Side-chain swaps in a nanobody against an HxlR-family regulator

The target was a bacterial transcriptional regulator of the HxlR family: MATQQKSLCPINLALEVFGDRWSLLIVRDMMFAGKRHFREFLQSEEGISSNILTERLGKLVECGVLGKTDDPTHKQKAIYSLTPMGIDLLPVVTQIGIWGRKHTAATKASGAPAAALEKGGPPLQKKMRASLRKAHLGRADTA

The starting nanobody, numbered sequentially along its chain: EVQLVESGGGVVQPGGSLRLSCVASRIDFDVLIMAWYRQTPGNQRDWLATILSDGSAVYADSVKGRFTVSRDNAKNTVYLQMNSLRPEDTALYYCRDFFGDYWGQGTLVTVSS

Co-folded model of the target and the binder:
């Protein structure tokens, strides 16, 4: 019996988590648009279908990027939260945005958050990480 | 669901100043990236400025140096301070969370002599 091991390169392992078209857009919407519910994610400009969104949210919960809390009165209104693992994606989403702004058809308008994040650097990243921890983990942040 | 109410528009002479306000009804407002836009009849909305949760901002070239965006997270409010106004600044002004898909009614600014 051969164990077909996938590459253990950390880049490859990370792409198995978020290397599809939608996972980082969901994370972007949680980090920067405060989206927490299934219906909010469906409203994204990129137009994810409900079938794909269901599968992607399930995958992100299973791998530990997101947590899910059921609404006891409305099962379809489950609340999604970033975990500490998910919040650690902030620099990843930031660098993808910075790269996209510089190398693709992004306009000054569409790239404005990426430009601001690049200018603000590590001090801004620290503040945004603290805000995300407060919003998603319910912690008073001391970092 | 984000609801946004713009206010503070009016009639002003060229060279004048005006301050617009945008109140958002979101409990997690302080994580939102907010933006200002304007629209003239028959044209698409033009992006003006974006402001991050910590107050960092980026501006369109057409308004840089004349307009200043700021926010008060305790009041769920974003402001647009407009100085040195010109007739071409006449437009309907909107705010929105940057990645949102909702447009309010806007607030009208008229710059005329």
């Amino acid at each position: 019996m051969a164990t077909q091991q996938k590459s253990l390169c950390p880049i490859n392992l990370a792409l198995e988590v978020f290397g599809d078209r939608w996972s980082l857009l969901i994370v972007r919407d949680m980090m920067f648009a405060g989206k927490r519910h299934f219906r909010e994610f469906l409203q994204s400009e990129e137009g994810i279908s409900s079938n794909i969104l269901t599968e992607r949210l399930g995958k992100l919960v299973e791998c530990g990027v997101l947590g899910k809390t059921d609404d006891p009165t409305h099962k379809q209104k489950a609340i999604y939260s970033l975990t500490p693992m998910g919040i650690d994606l902030l620099p990843v989403v930031t660098q993808i945005g910075i790269w996209g702004r510089k190398h693709t058809a992004a306009t000054k308008a569409s790239g404005a958050p990426a430009a601001a994040l690049e200018k603000g650097g590590p001090p801004l990243q620290k503040k945004m990480r603290a805000s995300l921890r407060k919003a998603h983990l319910g912690r008073a942040d001391t970092a | 669901e984000v609801q946004l109410v713009e206010s503070g528009g009016g009639v002003v002479q060229p060279g004048g100043s005006l301050r617009l306000s945008c109140v958002a009804s979101r409990i997690d407002f302080d994580v939102l990236i907010m933006a200002w836009y304007r629209q003239t009849p028959g044209n698409q909305r033009d992006w003006l400025a974006t402001i991050l949760s910590d107050g960092s901002a980026v501006y369109a070239d057409s308004v840089k140096g004349r307009f200043t965006v700021s926010r008060d997270n305790a009041k769920n409010t974003v402001y647009l301070q407009m100085n040195s106004l010109r007739p071409e600044d006449t437009a309907l002004y909107y705010c929105r969370d940057f990645f949102g898909d909702y447009w309010g009614q806007g607030t009208l600014v008229t710059v005329s002599s």

All structures and outcomes here were computed, so calling a design stronger or weaker reports a prediction and not a measured affinity.

Round 1. With T50Y/L52A/F98Y, the modelled interface deteriorated sharply. In CDR2, T50 had rested on the target's A112, and L52 on its A116, L117 and L124; in CDR3, F98 had met target S110 and P113. The variant could not be placed reliably. Crowding by Y50 or lost nonpolar packing at A52 may have contributed. The starting sequence remained the working design.

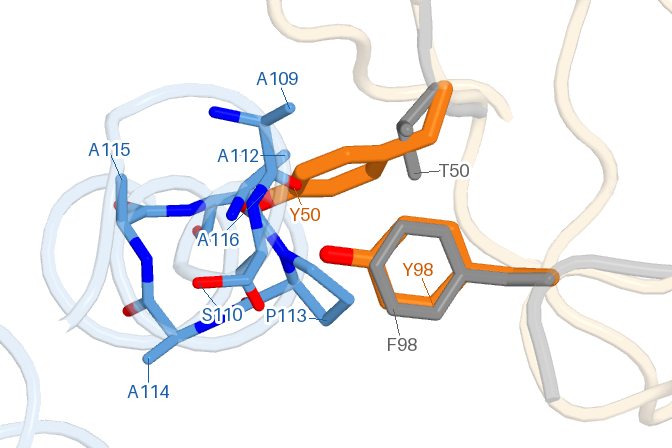
T50Y and F98Y overlaid on the earlier pose near target A112 and P113, with old side chains gray, new ones orange and target residues blue. In every panel, a dashed line is a polar contact in that particular model; the text follows the consensus of the predictions, so the two can differ.

Round 2. L52P/S56F/D101E made the modelled interaction much weaker and was dropped. No dependable pose emerged. Proline replaced the leucine lying against target A116, L117 and L124, and may also have strained CDR2. Binder S56 had lacked a steady partner, while D101 had touched target Q43. The three effects could not be separated.

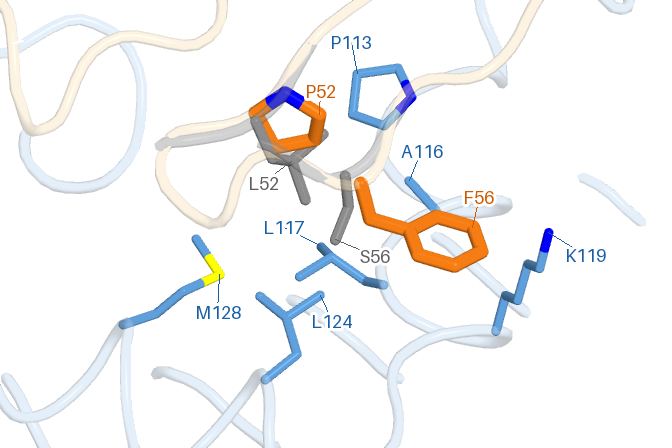
L52P and S56F overlaid on the earlier pose near target A116, L117 and L124.

Round 3. L32V/V58L brought a severe deterioration of the modelled interface and was set aside. The binder's L32, in CDR1, had leaned on target A33, and its V58 on target A112 and A116. Those alanines may leave little room for a longer leucine, though the variant's placement was too uncertain to tell.

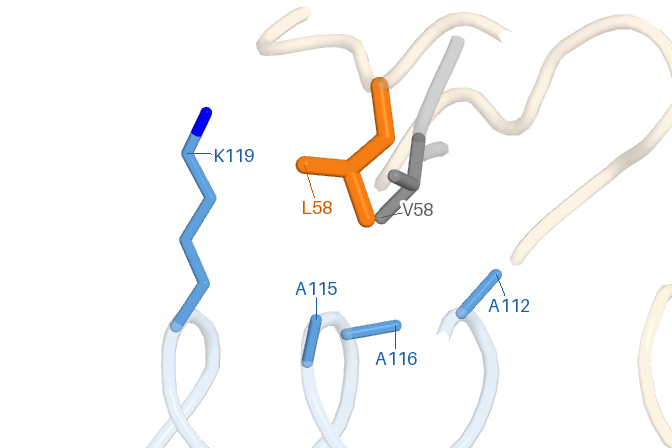
V58L beside target A112, A115 and A116.

Round 4. After R26K/I33R, the modelled interaction became far weaker, and neither swap was kept. Binder R26 had hydrogen-bonded to the backbone of target A33 and G34, and binder I33 had sat against target F32 and P113. No trustworthy pose remained. Lysine offers fewer hydrogen-bond donors than arginine, and a charge probably suited the nonpolar patch poorly.

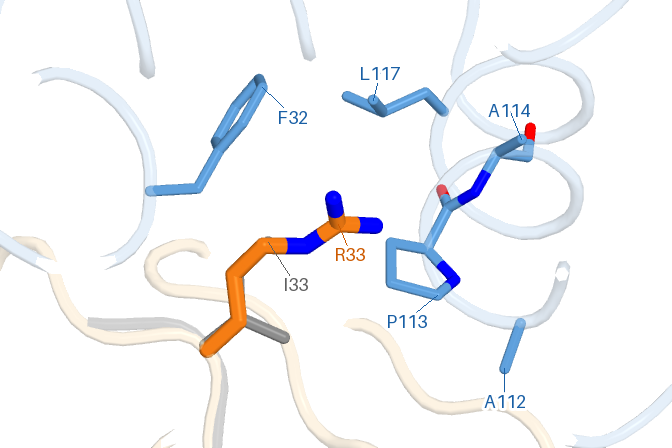
I33R overlaid on the earlier pose near target F32 and P113.

Round 5. The modelled interface deteriorated badly with L32A/L52R/D101T, which was discarded. The swaps shortened the side chain facing target A33, put a charge where leucine had met target L117 and L124, and altered the partner of target Q43. Lost hydrophobic packing was a plausible cause, but no reliable pose was available to confirm it.

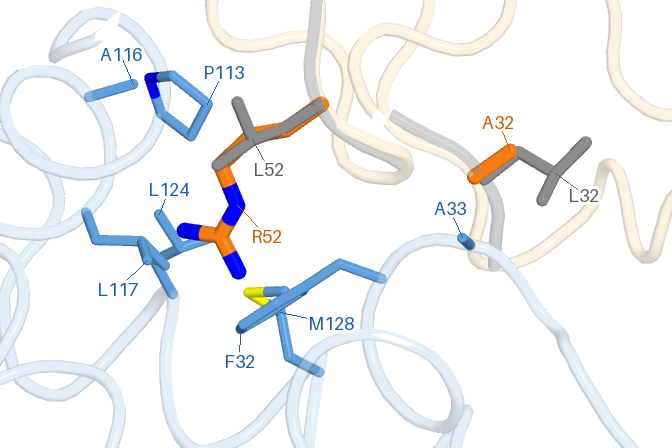
L52R and L32A overlaid on the earlier pose near target A33, L117 and L124.

Round 6. V31I improved the modelled interface and entered the working design. This CDR1 residue touched target S131 both before and after, so no new partner explained the gain. Isoleucine keeps valine's branched shape and adds one carbon, which perhaps filled the space more snugly.

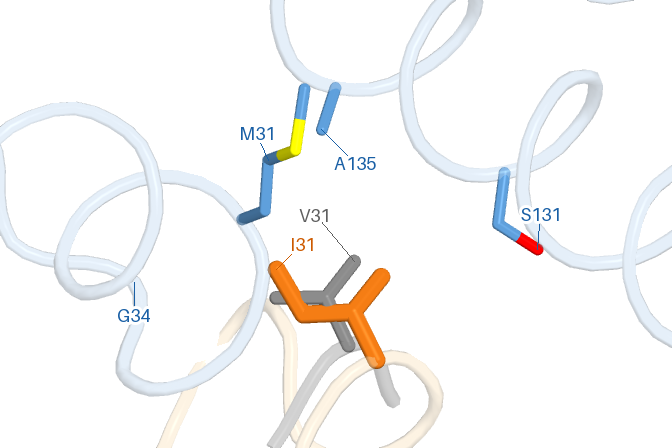
V31I near target M31, G34 and S131.

Round 7. With L52F/F99L, the modelled interaction got weaker, and the pair was not retained. The nanobody adopted a different pose. F52 lay against target L124, K127, M128 and S131, leaving the A116 and L117 that leucine had covered. In CDR3, L99 kept target F32 but exchanged R28 for M128. The new contacts apparently did not make up for the old arrangement.

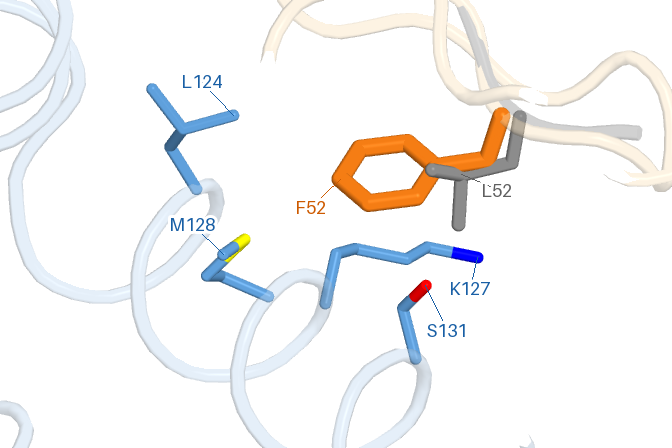
L52F near target L124, K127, M128 and S131, with the old binder overlaid on the new pose.

Round 8. R26S/I31V caused a steep deterioration of the modelled interface and was rejected. The variant had no dependable pose. Since valine merely restored the starting residue facing target S131, suspicion fell on R26S: serine was probably too short to keep arginine's hydrogen bond to the backbone of target A33.

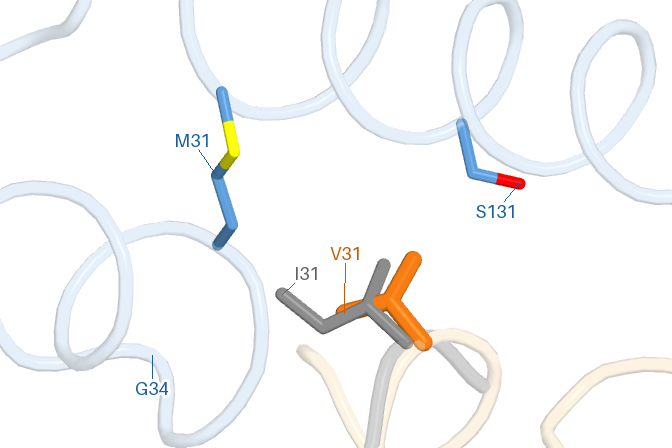
I31V overlaid on the earlier pose near target M31, G34 and S131.

Round 9. F99R alone left the modelled interaction much weaker, and the working design kept phenylalanine. F99 had rested on target R28 and F32. Arginine formed salt bridges with target E45 and E46, but brought its positive charge close to R28. Binder F98 picked up target F32 and lost S110, while binder R26 lost its backbone hydrogen bond to target A33. In this setting, the salt bridges seemed not to repay those costs.

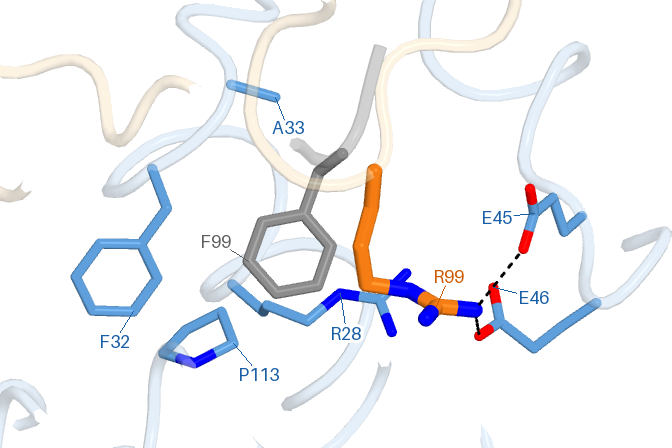
F99R among target R28, F32, E45 and E46.

Round 10. I31L/I33L/D101I made the modelled interface deteriorate greatly and went no further. No convincing placement was found. The two leucines moved the branch points of side chains facing target S131, F32 and P113. Isoleucine at binder position 101 could not keep aspartate's salt bridge to target K35, and was probably a poor neighbor for polar Q43.

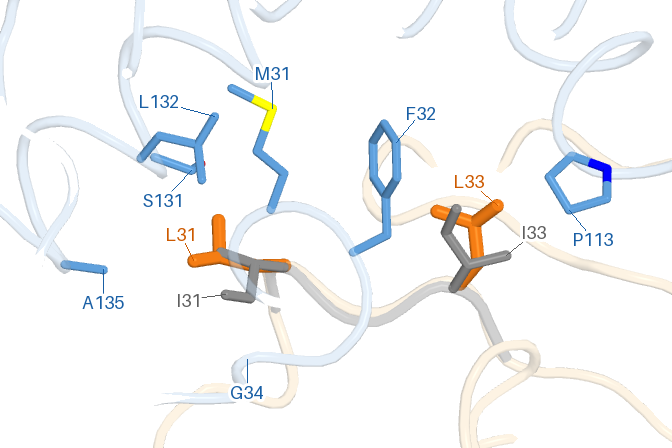
I31L and I33L overlaid on the earlier pose near target F32, P113 and S131.

Round 11. The modelled interaction got stronger with F98Q/D101Q/Y102N, and all three CDR3 swaps joined the working design. Q98 stayed against target P113, left S110 and hydrogen-bonded to the backbone of A109. Q101 gave up the salt bridge to target K35, kept Q43 and reached E45, an acid that a neutral amide may suit better than aspartate does. N102 lost tyrosine's hydrogen bond to target Q43 and found no steady partner. The gain could be credited only to the set.

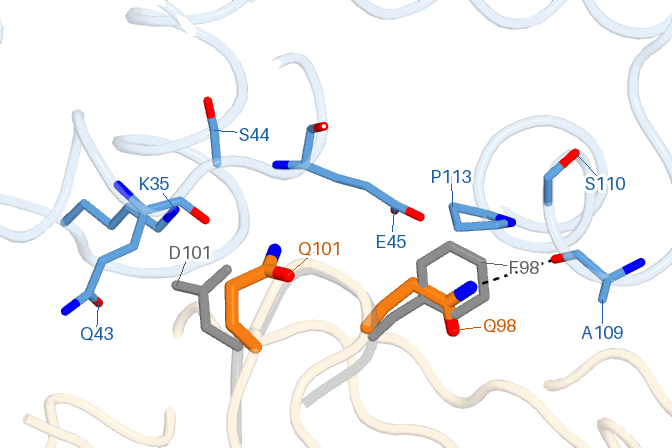
D101Q and F98Q near target Q43, E45, A109 and P113.

Round 12. D54F/A57Y/F99N weakened the modelled interaction and was passed over, despite added contacts in CDR2. F54 extended from target L124 to K127, M128 and S131. Y57 made a hydrogen bond through its backbone to target K119, and binder S56 engaged target A116. However, N99 left target R28 and F32 to touch A33 and hydrogen-bond with D29. Losing a large side chain there may have outweighed the additions.

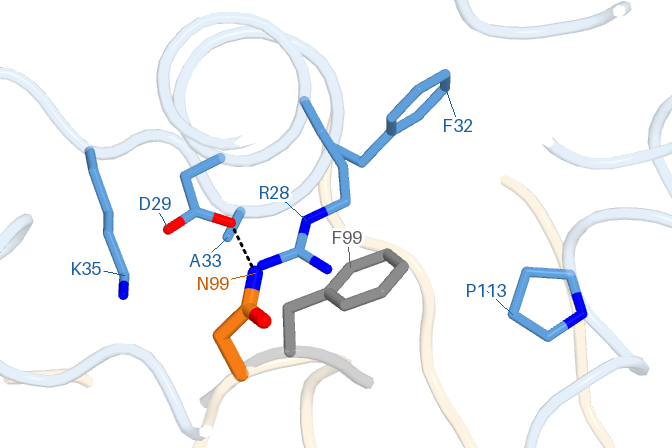
F99N near target R28, D29, F32 and A33.

Round 13. L32V/Q98Y/F99R left the modelled interface essentially unchanged in quality, so the working design stood. The pose shifted. Y98 lay on target A112 and P113, while R99 hydrogen-bonded to the backbone of target A33 and formed a salt bridge with E40. Framework Y37 reached target A109. Meanwhile, binder V32 lost target A33, binder I31 lost S131, and binder I33 traded P113 and its backbone hydrogen bond with F32 for contact with M128. Gains and losses appeared to cancel.

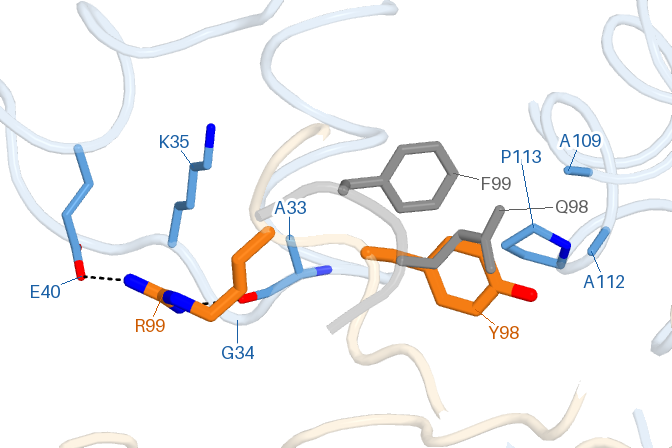
F99R and Q98Y near target A33, E40, A112 and P113.

Round 14. L32V/I33V/D54W improved the modelled interface and became part of the working design. Where D54 had touched target L124, tryptophan lay against K127 and M128, with hydrogen bonds to the K127 backbone and to S131. Its broad ring, which carries a polar NH, seemed well matched to this partly polar helix face. Binder V32 kept target A33, and binder V33 kept its packing and backbone hydrogen bond with target F32. V33 released target P113, which binder L52 took up, and binder I31 gained target M31 and F32. No swap was tested alone.

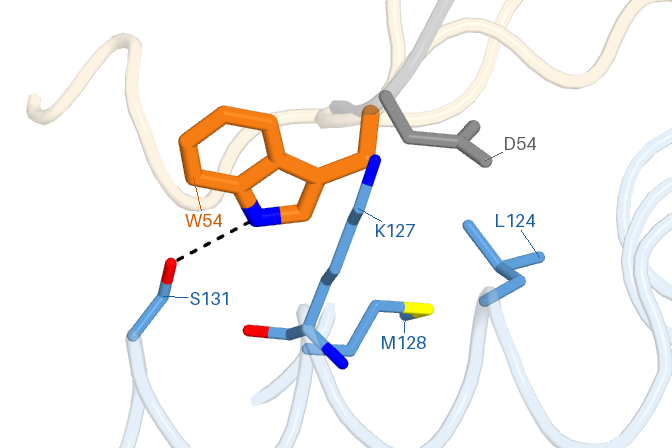
D54W beside target L124, K127, M128 and S131.

Round 15. With Q98Y/F99R, the modelled interaction got stronger, and the working design took both. Y98 gave up the hydrogen bond to target A109 but spread across R28, F32, A33 and P113. R99 formed salt bridges with target D29, E45 and E46, although it remained close to positively charged R28. Binder I31 lost target F32. Tyrosine plausibly covered the surface that F99 had vacated, freeing arginine to serve the acids. The design differed from the round 13 variant only by V33 and W54, so the pair's value evidently depended on its surroundings.

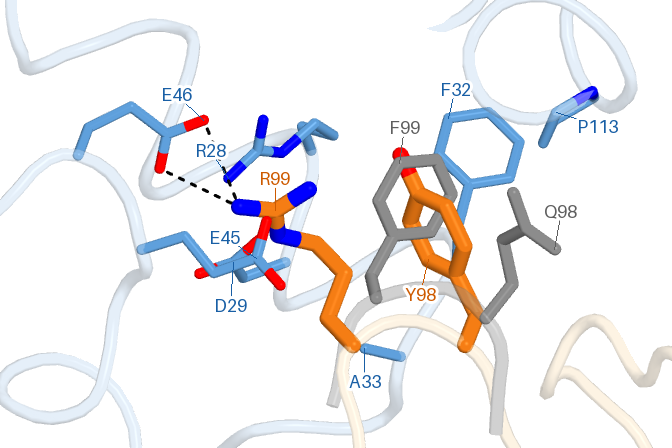
F99R and Q98Y among target R28, D29, F32, E45, E46 and P113.

Round 16. V32I/V33L produced a large deterioration of the modelled interface and was not adopted. Binder I32 moved from target A33 to F32. Binder L33 reached target P113 but lost the backbone hydrogen bond with F32. Binder T50 and L52 both lost P113, and I31 lost target L132, although L52 and W54 gained L124. The extra bulk probably disturbed the close fit of CDR1.

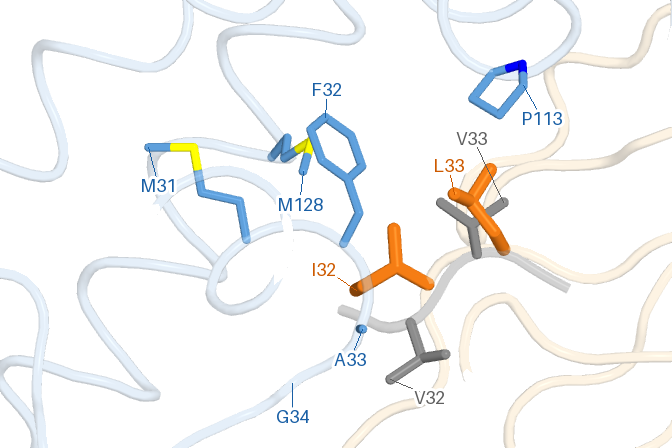
V33L and V32I near target F32, A33 and P113.

Round 17. S56W made the modelled interaction far weaker, so serine stayed. S56 had nestled against target A116 and hydrogen-bonded to its backbone. With tryptophan, the nanobody could no longer be placed with confidence. A spot so near the helix probably lacked room for a large ring, which also fitted the result with S56F in round 2.

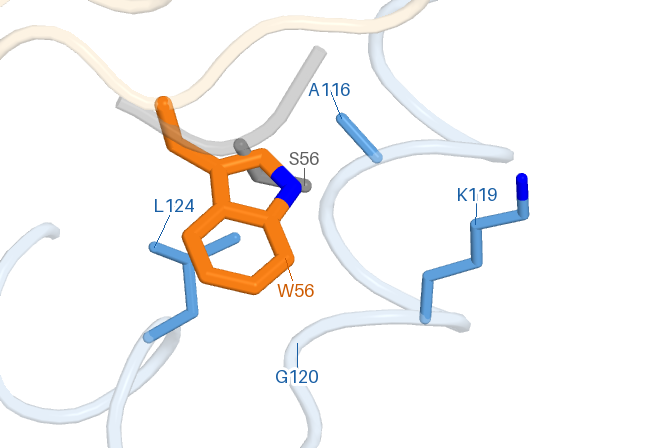
S56W near target A116, K119, G120 and L124.

Round 18. Under I31V/V33I/W54D, the modelled interface deteriorated heavily, and the working design was left as it was. Restoring these starting residues shifted the pose. Binder V31 kept target G34 and reached A135, but lost S131 and L132. Binder I33 held target F32 and added M128. D54 only grazed target K127 and S131, without tryptophan's hydrogen bonds, and framework W47 slid from target K108, A109 and A112 to K119. The three replaced residues had apparently helped hold the alignment together.

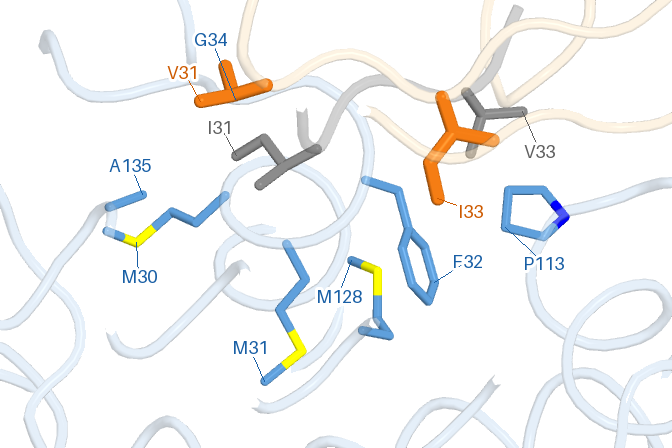
I31V and V33I near target F32, G34, M128 and A135.

The best design overall came from round 15 and carried V31I/L32V/I33V/D54W/F98Y/F99R/D101Q/Y102N. Its modelled interaction was far stronger than that of the starting nanobody, and its interface was predicted with confidence.

The final sequence: EVQLVESGGGVVQPGGSLRLSCVASRIDFDIVVMAWYRQTPGNQRDWLATILSWGSAVYADSVKGRFTVSRDNAKNTVYLQMNSLRPEDTALYYCRDYRGQNWGQGTLVTVSS

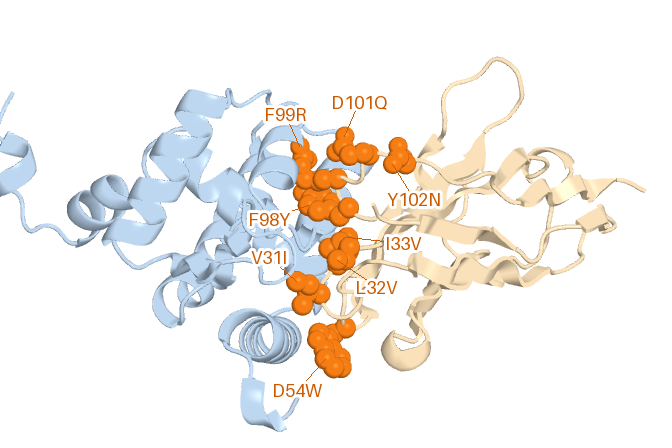
The whole final complex, with the target pale blue, the binder pale orange and side chains that differ from the start shown as orange spheres.

In CDR1, the predictions favored compact, branched nonpolar residues: I31 against target G34, S131 and L132, V32 against target A33, and V33 against target F32 with their backbone hydrogen bond intact. Along the target helix from K108 to K119, they favored keeping the binder's W47, T50, L52 and V58 for packing, a small S56 beside target A116, and D61 paired with target K108. At binder position 54, the favored design had a large ring that could also hydrogen-bond, facing target K127, M128 and S131.

In CDR3, the predictions favored an aromatic Y98 over target F32 and P113, R99 toward the acidic D29, E45 and E46, and a polar, neutral Q101 beside target Q43. Arginine at 99 was favored only in company with Y98, V33 and W54. The predictions argued against bulk at binder position 56 and, less directly because the swaps came in groups, against replacing R26 or L52, putting leucine or arginine at 33, or enlarging the residues at 50 and 58.